# Tuning a minibinder against a phosphopantetheine-binding protein

How do you grip a surface that is part oily helix and part polar loop? Nonpolar side chains gain from being hidden from water, but burying a polar group costs energy unless it finds a partner. That is the problem posed by this site on a phosphopantetheine-binding protein from Micromonosporaceae.

Target sequence: MSHWIESLFTGLLPEATIAAAVADYPAYRDVDLAELGLESLATMQIAIRMTELFNYEIDYEAFTIGALQTLGGIERQLGLALTEV

Starting binder, 94 residues: SEMIAKEVEEKLEKLEEAADSSDEEIRELFEEFKRTLKKVREAKENGESKEKVEEVILEASKVLAKLFDKTADSPKAFARVLDVKRVLLQLGNN

The predicted pose of the binder on its target:
């Protein structure tokens, strides 16, 4: 089973960046993903992968770019979907 | 594939309802997206190569990325862009 960071970001960030984020998550948790080089096409792909790989349900009343701004934000979104089941 | 194309139109309609129609740039992006979507449909209907279909889907996706940026802080519109993107990909994979 791949780490959730690997599953979401393969092909969208350099492999070395992904490995570093997995290995030292506290250092990467709050880094703005746009500063790591994620563009809008890639960000849309991340959101789609969240729904496909983790059965994430988008909250149409609250879902904005802020939910996808950092790894910590994405973790909270996925944790809510996984924990509440 | 006609059911998927109809679904793209339905998702686009919901996105248009959620977006700020008073914003001229947003309106222009919707018109551009509709033009690129027509290219996608025509490529599919004409039996164009898989490479050509993927090319026009990428073109449509780039316009959609601009709408994504313009709706970033509008919850209903932002999520609707993702719905359109998903169905657009399904149309290409049909």
């Amino acid at each position: 089973m791949s780490h959730w960071i690997e599953s979401l970001f393969t092909g969208l960030l350099p492999e070395a960046t992904i490995a570093a984020a997995v290995a030292d998550y506290p250092a990467y948790r709050d880094v703005d993903l746009a500063e790591l080089g994620l563009e809008s096409l890639a960000t849309m792909q991340i959101a789609i992968r969240m729904t496909e790989l983790f059965n994430y349900e988008i909250d149409y009343e609250a879902f904005t770019i802020g939910a996808l701004q950092t790894l910590g934000g994405i973790e909270r979104q996925l944790g809510l979907a996984l924990t509440e089941v | 594939s006609e059911m998927i194309a109809k679904e793209v139109e339905e998702k686009l309609e919901k996105l248009e309802e959620a977006a700020d129609s008073s914003d001229e740039e947003i309106r222009e992006l919707f018109e551009e997206f509709k033009r690129t979507l027509k290219k996608v449909r025509e490529a599919k209907e004409n039996g164009e190569s898989k490479e050509k279909v993927e090319e026009v889907i990428l073109e449509a996706s780039k316009v959609l990325a601009k709408l994504f940026d313009k709706t970033a802080d509008s919850p209903k519109a932002f999520a609707r862009v993702l719905d359109v993107k998903r169905v657009l990909l399904q149309l290409g994979n049909n």

The structures and outcomes here are model predictions, so experiments might tell a different story.

The binder faces the target with its third and fourth helices and the loop between them. Each variant is made from the running best, initially the starting design, and compared with it.

## Asp69→His/Phe78→Trp/Val81→His

Problem: Binder Asp69 hydrogen-bonds to target Ser40, Phe78 rests against target Phe63, Thr64 and Ile65, and Val81 grazes target Met44. What do larger side chains do here?

Solution: Computed binding goes down sharply, and no reliable pose emerges. Crowding is plausible, but no single change can be blamed.

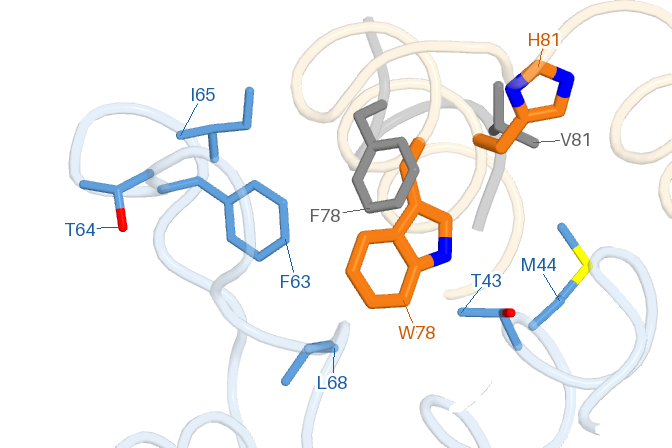
Phe78→Trp and Val81→His near target Met44, Phe63, Thr64 and Ile65, with old side chains gray, new ones orange and target residues blue. Dashes in these pictures mark polar contacts in a single prediction; the discussion ignores those that don't recur across predictions.

## Asp69→Glu/Lys76→Ile/Leu89→Lys

Problem: Besides Asp69's bond to target Ser40, this alters Lys76, which makes a salt bridge to target Glu61 and a backbone hydrogen bond to target Tyr60. Leu89 brushes target Ile48. Can the charges be rearranged?

Solution: The variant ranks far lower and cannot be placed with confidence. Isoleucine cannot form a salt bridge, though the other changes may also contribute.

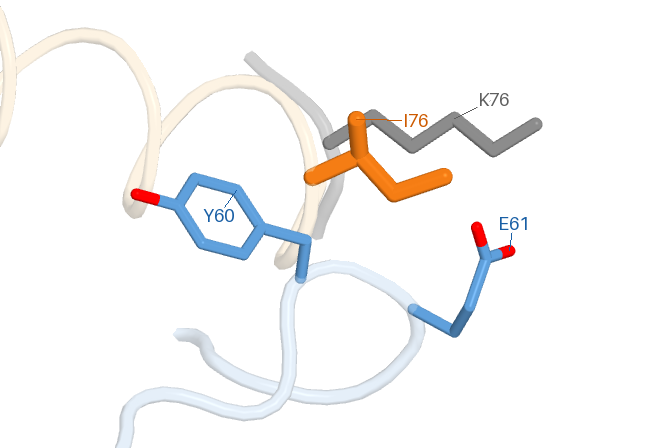
Lys76→Ile beside target Tyr60 and Glu61, with the variant overlaid on the earlier pose.

## Phe78→Leu/Ala79→Trp/Asp83→Ile

Problem: Phe78 covers target residues 63 to 65, while Ala79 and Asp83 touch target Tyr60, the aspartate also hydrogen-bonding to it. Does an oilier face suit this loop?

Solution: Computed binding falls steeply, leaving the pose uncertain. Tryptophan may not fit, and isoleucine cannot keep Asp83's hydrogen bond.

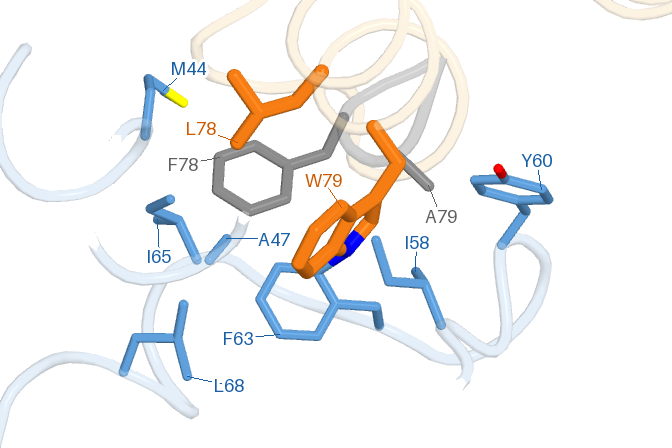
Ala79→Trp and Phe78→Leu near target Ile58, Tyr60, Phe63 and Ile65.

## Lys85→Phe

Problem: Binder Lys85 lies against target Met44 and Ile48. What happens when a ring replaces the charged chain?

Solution: Computed binding goes up sharply, making this the running best. Phe85 keeps both neighbours and adds target Leu41 and Gln45, while binder Ala65 now meets target Ser40. A broad nonpolar ring probably covers this oily helix face better, with no charge to bury.

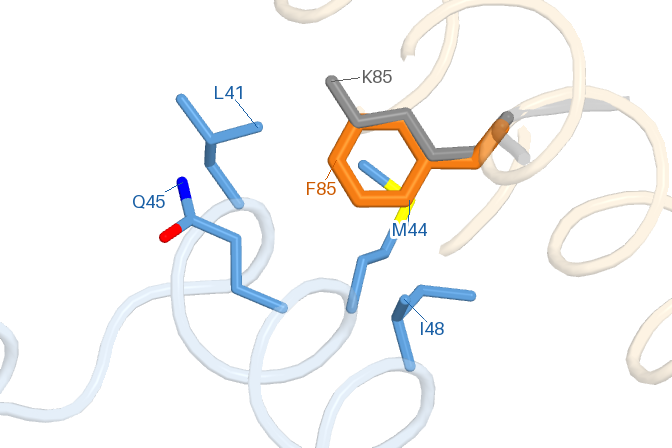
Lys85→Phe beside target Leu41, Met44, Gln45 and Ile48.

## Phe68→Ile/Asp73→Gln/Phe78→Leu

Problem: Phe68 sits against target Thr43, Met44 and Ile65. Asp73 skims target Thr64 and Ile65, which Phe78 also touches, along with target Phe63. Can both rings shrink while the loop loses a charge?

Solution: The design ranks far lower, without a dependable pose. Removing both rings may hollow out the interface.

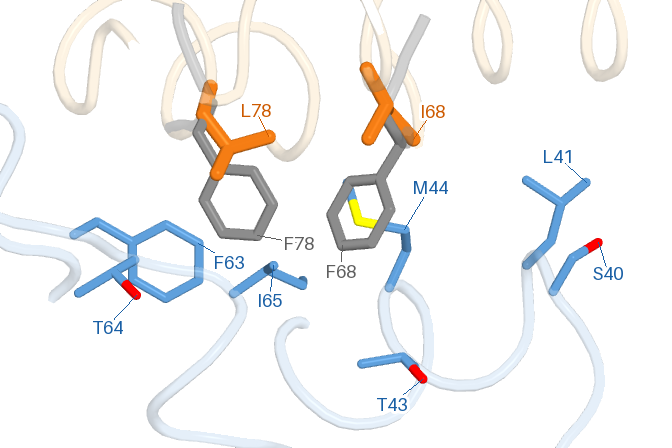
Phe68→Ile and Phe78→Leu near target Thr43, Met44, Phe63 and Ile65.

## Phe78→Lys

Problem: Can lysine take over from Phe78 against target Phe63, Thr64 and Ile65?

Solution: Computed binding drops a long way. Lys78 retains only Phe63. Binder Ala72 loses target Ile65, backbone hydrogen bond included, and Pro75 loses target Glu61. The likely trouble is a long, charged chain in a sheltered spot with no partner.

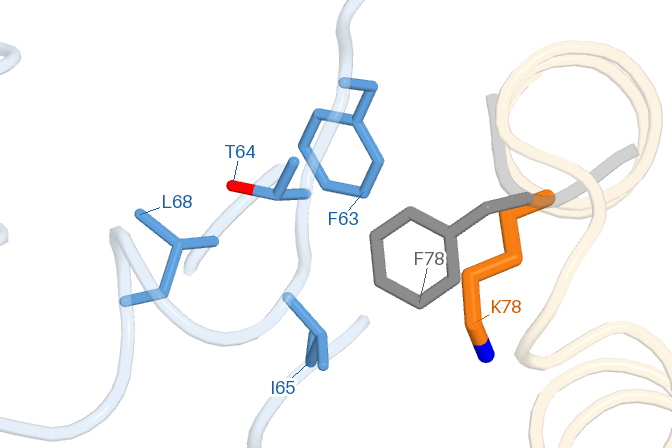
Phe78→Lys beside target Phe63, Thr64 and Ile65.

## Pro75→Glu

Problem: Pro75, at the start of the binder's fourth helix, nestles against target Glu61, Ala62 and Thr64. How does glutamate compare?

Solution: It ranks lower. Glu75 keeps only Thr64, Ala72's backbone bond disappears, and binder Arg80 leaves target Tyr60. Proline's compact, rigid ring probably fits this loop better, and Glu61 may repel another acid.

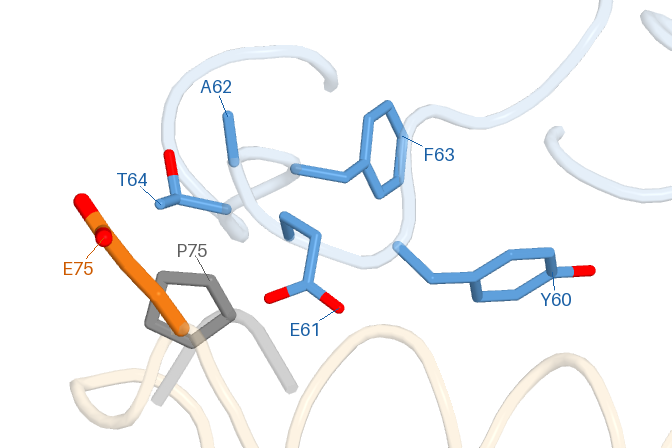
Pro75→Glu beside target Glu61, Ala62 and Thr64.

## Phe78→Leu

Problem: What does leucine alone do in place of Phe78, against target Phe63, Thr64 and Ile65?

Solution: Computed binding holds about steady, and the running best stays. Leu78 reaches the same residues, although Ala72's backbone bond and Pro75's contacts with target Glu61 and Thr64 go. The ring seems dispensable, which suggests that earlier variants containing Leu78 suffered from their other changes or the combination.

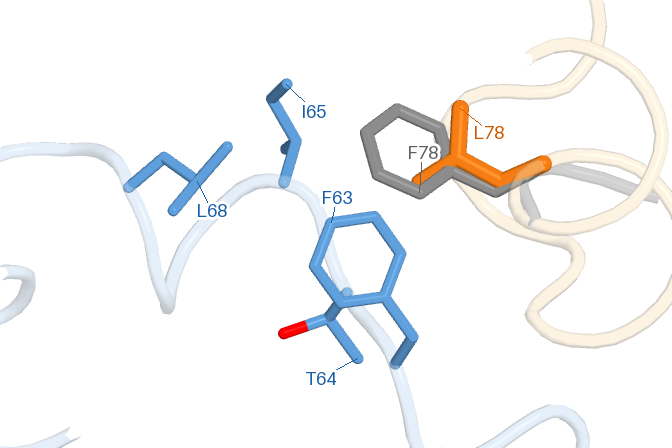
Phe78→Leu beside target Phe63, Thr64 and Ile65.

## Glu31→Ala

Problem: Glu31, on the binder's second helix, has no lasting contact with the target. Does trimming it matter?

Solution: The ranking is essentially unchanged, and the change is not kept. Ala31 likewise stays clear of the target.

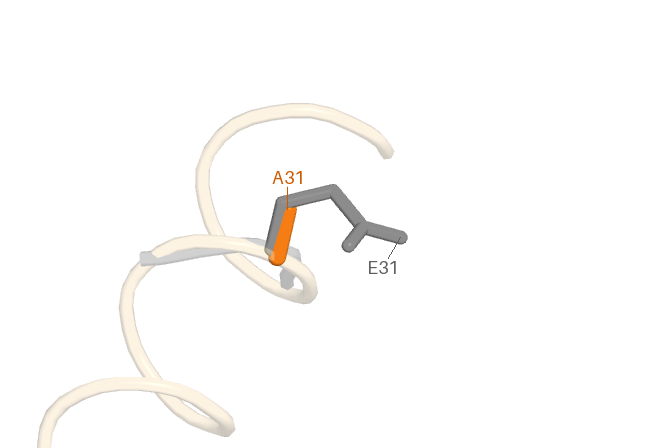
Glu31→Ala, with no target residue close enough to draw.

## Met3→Pro/Leu37→Phe/Lys76→Arg

Problem: Met3 and Leu37 lie outside the interface, and in the running best Lys76 only brushes target Tyr60 and Glu61. What do these changes do together?

Solution: Computed binding goes up, and all three enter the running best. Pro3 and Phe37 remain away from the target, and Arg76 touches it just as lightly. The contacts do not explain the gain.

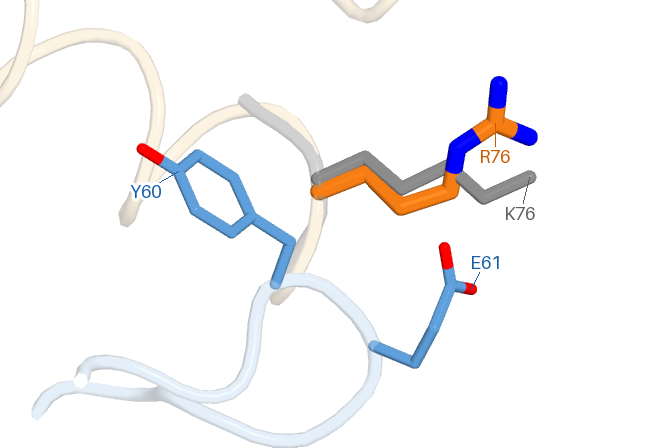
Lys76→Arg beside target Tyr60 and Glu61.

## Asp73→Gln/Pro75→Val/Arg76→Asn

Problem: Pro75 meets target Glu61, Ala62 and Thr64. Flanking it, Asp73 grazes target Thr64 and Ile65, and Arg76 grazes target Tyr60 and Glu61. How does this corner take to remodelling?

Solution: The variant ranks lower. Both Gln73 and Val75 lose Thr64, Asn76 remains marginal, and Ala72's backbone bond goes. Losing proline may again matter, though it is not isolated here.

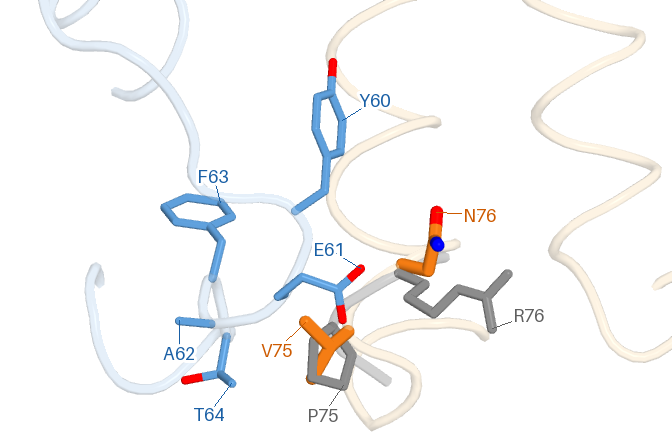
Pro75→Val and Arg76→Asn along target Tyr60, Glu61, Ala62 and Thr64.

## Ala79→Arg

Problem: Ala79 sets its methyl group against target Tyr60. What would a long hydrogen-bond donor do there?

Solution: Computed binding goes down heavily. Arg79 does hydrogen-bond to Tyr60, but Pro75 trades target Glu61 and Ala62 for Tyr60, and Ala72's backbone bond is lost. The extra bulk probably shifts the binder along the loop, costing more than the new bond returns.

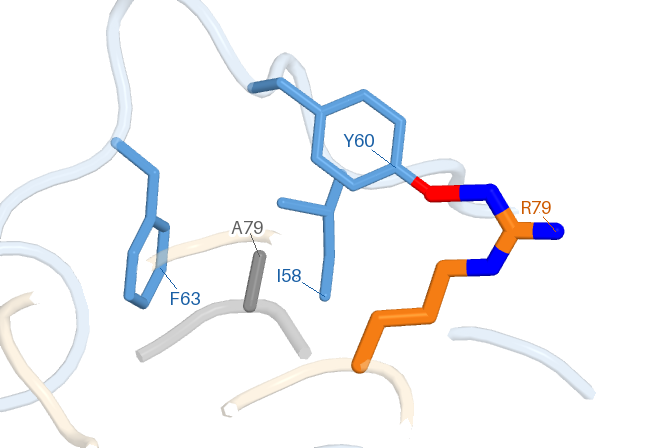
Ala79→Arg near target Ile58, Tyr60 and Phe63.

## Pro75→Ile/Phe85→Leu/Arg86→Phe

Problem: Pro75 touches target Glu61, Ala62 and Thr64, Phe85 spans target Leu41, Met44, Gln45 and Ile48, and Arg86 leans on that same Ile48. Will other nonpolar shapes serve?

Solution: This ranks far lower, and the binder's placement becomes unreliable. Disturbing the loop and helix contacts at once may be too much.

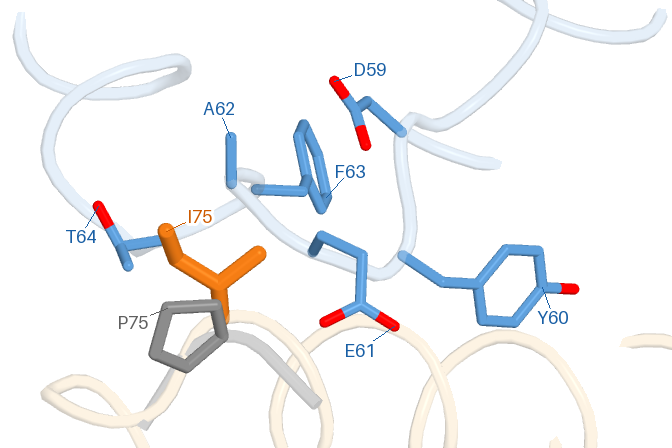
Pro75→Ile near target Glu61, Ala62 and Thr64, overlaid on the earlier pose.

## Asp69→Tyr/Pro75→Lys/Asp83→Phe

Problem: Asp69 and Asp83 hydrogen-bond to target Ser40 and Tyr60 respectively, and Pro75 adjoins target Glu61, Ala62 and Thr64. How do rings and a lysine fare instead?

Solution: Computed binding plunges, with no trustworthy pose. Replacing both aspartates and the proline may cost hydrogen bonds and fit together.

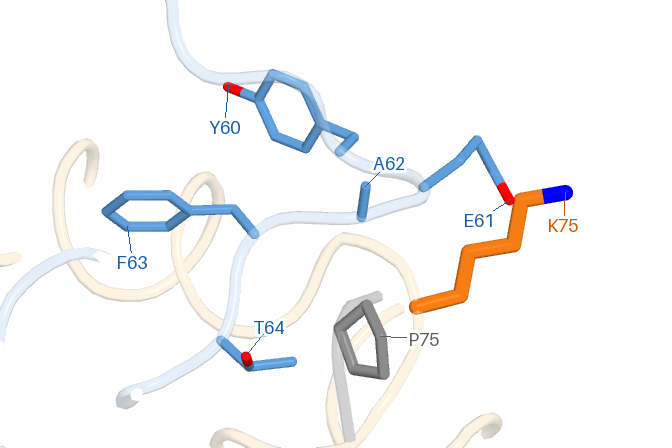
Pro75→Lys near target Glu61, Ala62 and Thr64, overlaid on the earlier pose.

## Asp69→Ser/Asp73→Glu/Phe78→His

Problem: Asp69 bonds to target Ser40, Asp73 skims target Thr64 and Ile65, and Phe78 covers both of those and target Phe63. What about these polar replacements?

Solution: The design ranks lower. Ser69 preserves the hydrogen bond, but Glu73 drifts out of contact and His78 loses Ile65. Binder Phe68 gains target Phe63, and Arg76 makes a backbone bond to target Tyr60. Weaker engagement of Ile65 may outweigh those additions.

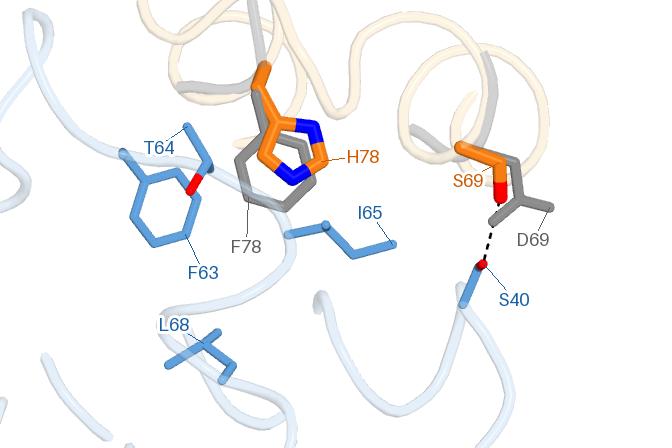
Phe78→His and Asp69→Ser near target Ser40, Phe63, Thr64 and Ile65.

## Arg27→Lys/Arg76→Lys/Phe78→Asn

Problem: Arg27 is off the interface, Arg76 lightly touches target Tyr60 and Glu61, and Phe78 lies against target Phe63, Thr64 and Ile65. What follows from two lysines and a small amide?

Solution: Computed binding goes up, and this becomes the running best. Asn78 touches Thr64 and hydrogen-bonds to the backbone of Ile65, which binder Ala72 releases. Binder Phe68 reaches Phe63, and Lys76 regains its Glu61 salt bridge and Tyr60 backbone bond. Lys27 stays out of contact.

Unlike lysine or histidine at 78, asparagine finds a backbone partner, which may offset the cost of burying it. Still, the credit belongs to the changes as a group.

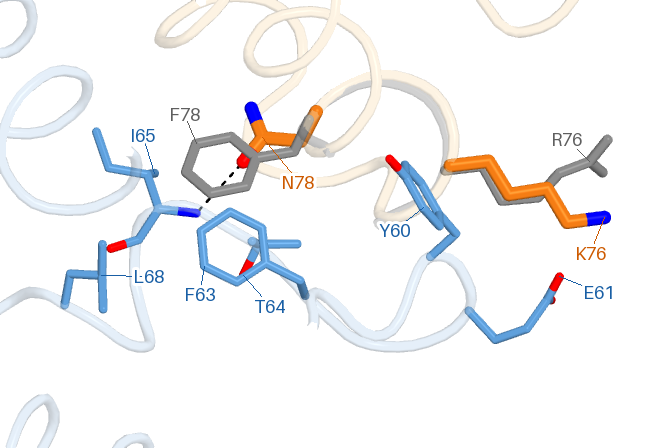
Phe78→Asn and Arg76→Lys near target Tyr60, Glu61, Thr64 and Ile65.

## Glu25→Lys/Asn78→Leu/Gly92→Ile

Problem: Glu25 and Gly92 make no steady contact, while Asn78 touches target Thr64 and bonds to target Ile65's backbone. How does leucine compare in this setting?

Solution: Computed binding goes down. Leu78 contacts target Phe63, Thr64 and Ile65, and Ala72 returns to Ile65, but the hydrogen bond is gone. Binder Phe68 and Ala79 lose Phe63, and Pro75 loses Thr64. This is consistent with asparagine helping, although Lys25 and Ile92, both out of contact, could act indirectly.

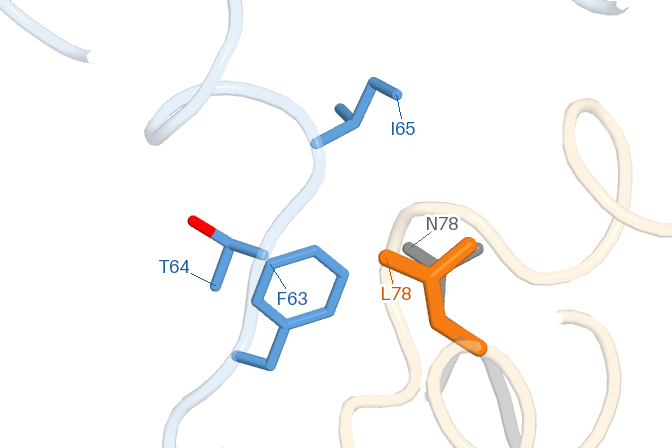
Asn78→Leu beside target Phe63, Thr64 and Ile65.

## Phe85→Tyr

Problem: Phe85 spreads across target Leu41, Met44, Gln45 and Ile48. Does adding a hydroxyl make a difference?

Solution: The variant ranks about level, so Phe85 stays. Tyr85 touches the same residues, suggesting that the ring does the work.

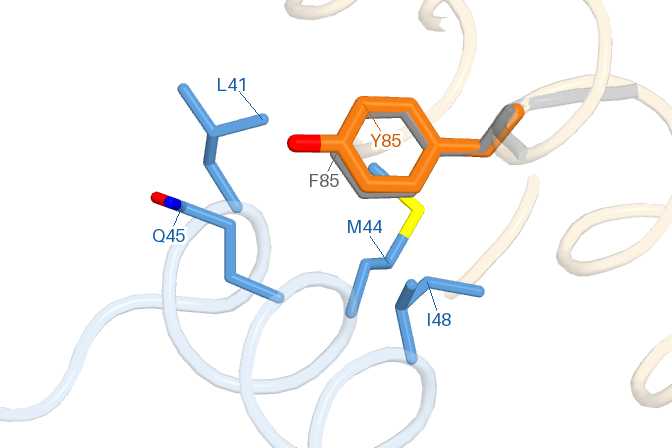
Phe85→Tyr beside target Leu41, Met44, Gln45 and Ile48.

## What this target wants

The overall best carries Met3→Pro/Arg27→Lys/Leu37→Phe/Phe78→Asn/Lys85→Phe, with position 76 back at lysine. It ranks far higher than the start, and its predicted interface is confident.

Final sequence: SEPIAKEVEEKLEKLEEAADSSDEEIKELFEEFKRTFKKVREAKENGESKEKVEEVILEASKVLAKLFDKTADSPKANARVLDVFRVLLQLGNN

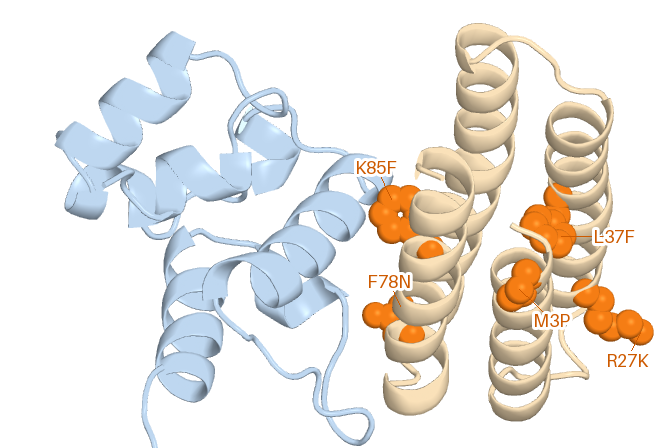
The final complex, with the target pale blue, the binder pale orange and side chains that differ from the start as orange spheres.

On the target's helix, the predictions favor nonpolar cover. The clearest gain is an aromatic ring at binder position 85, with phenylalanine and tyrosine about equal. Binder Leu64, Phe68 and Leu82 also gather around target Met44, though none was changed on its own.

Along the target's loop, they favor compact side chains and paired polar groups: proline at binder 75, alanine at 79, and asparagine at 78, bonded to target Ile65's backbone. Phenylalanine and leucine are workable at 78 too. The best design also keeps Lys76 for target Glu61, Asp69 for target Ser40 and Asp83 for target Tyr60, although these positions were only varied alongside others.

The predictions argue against lysine at binder 78, glutamate at 75 and bulk at 79, where even a new hydrogen bond comes with a large loss in computed binding.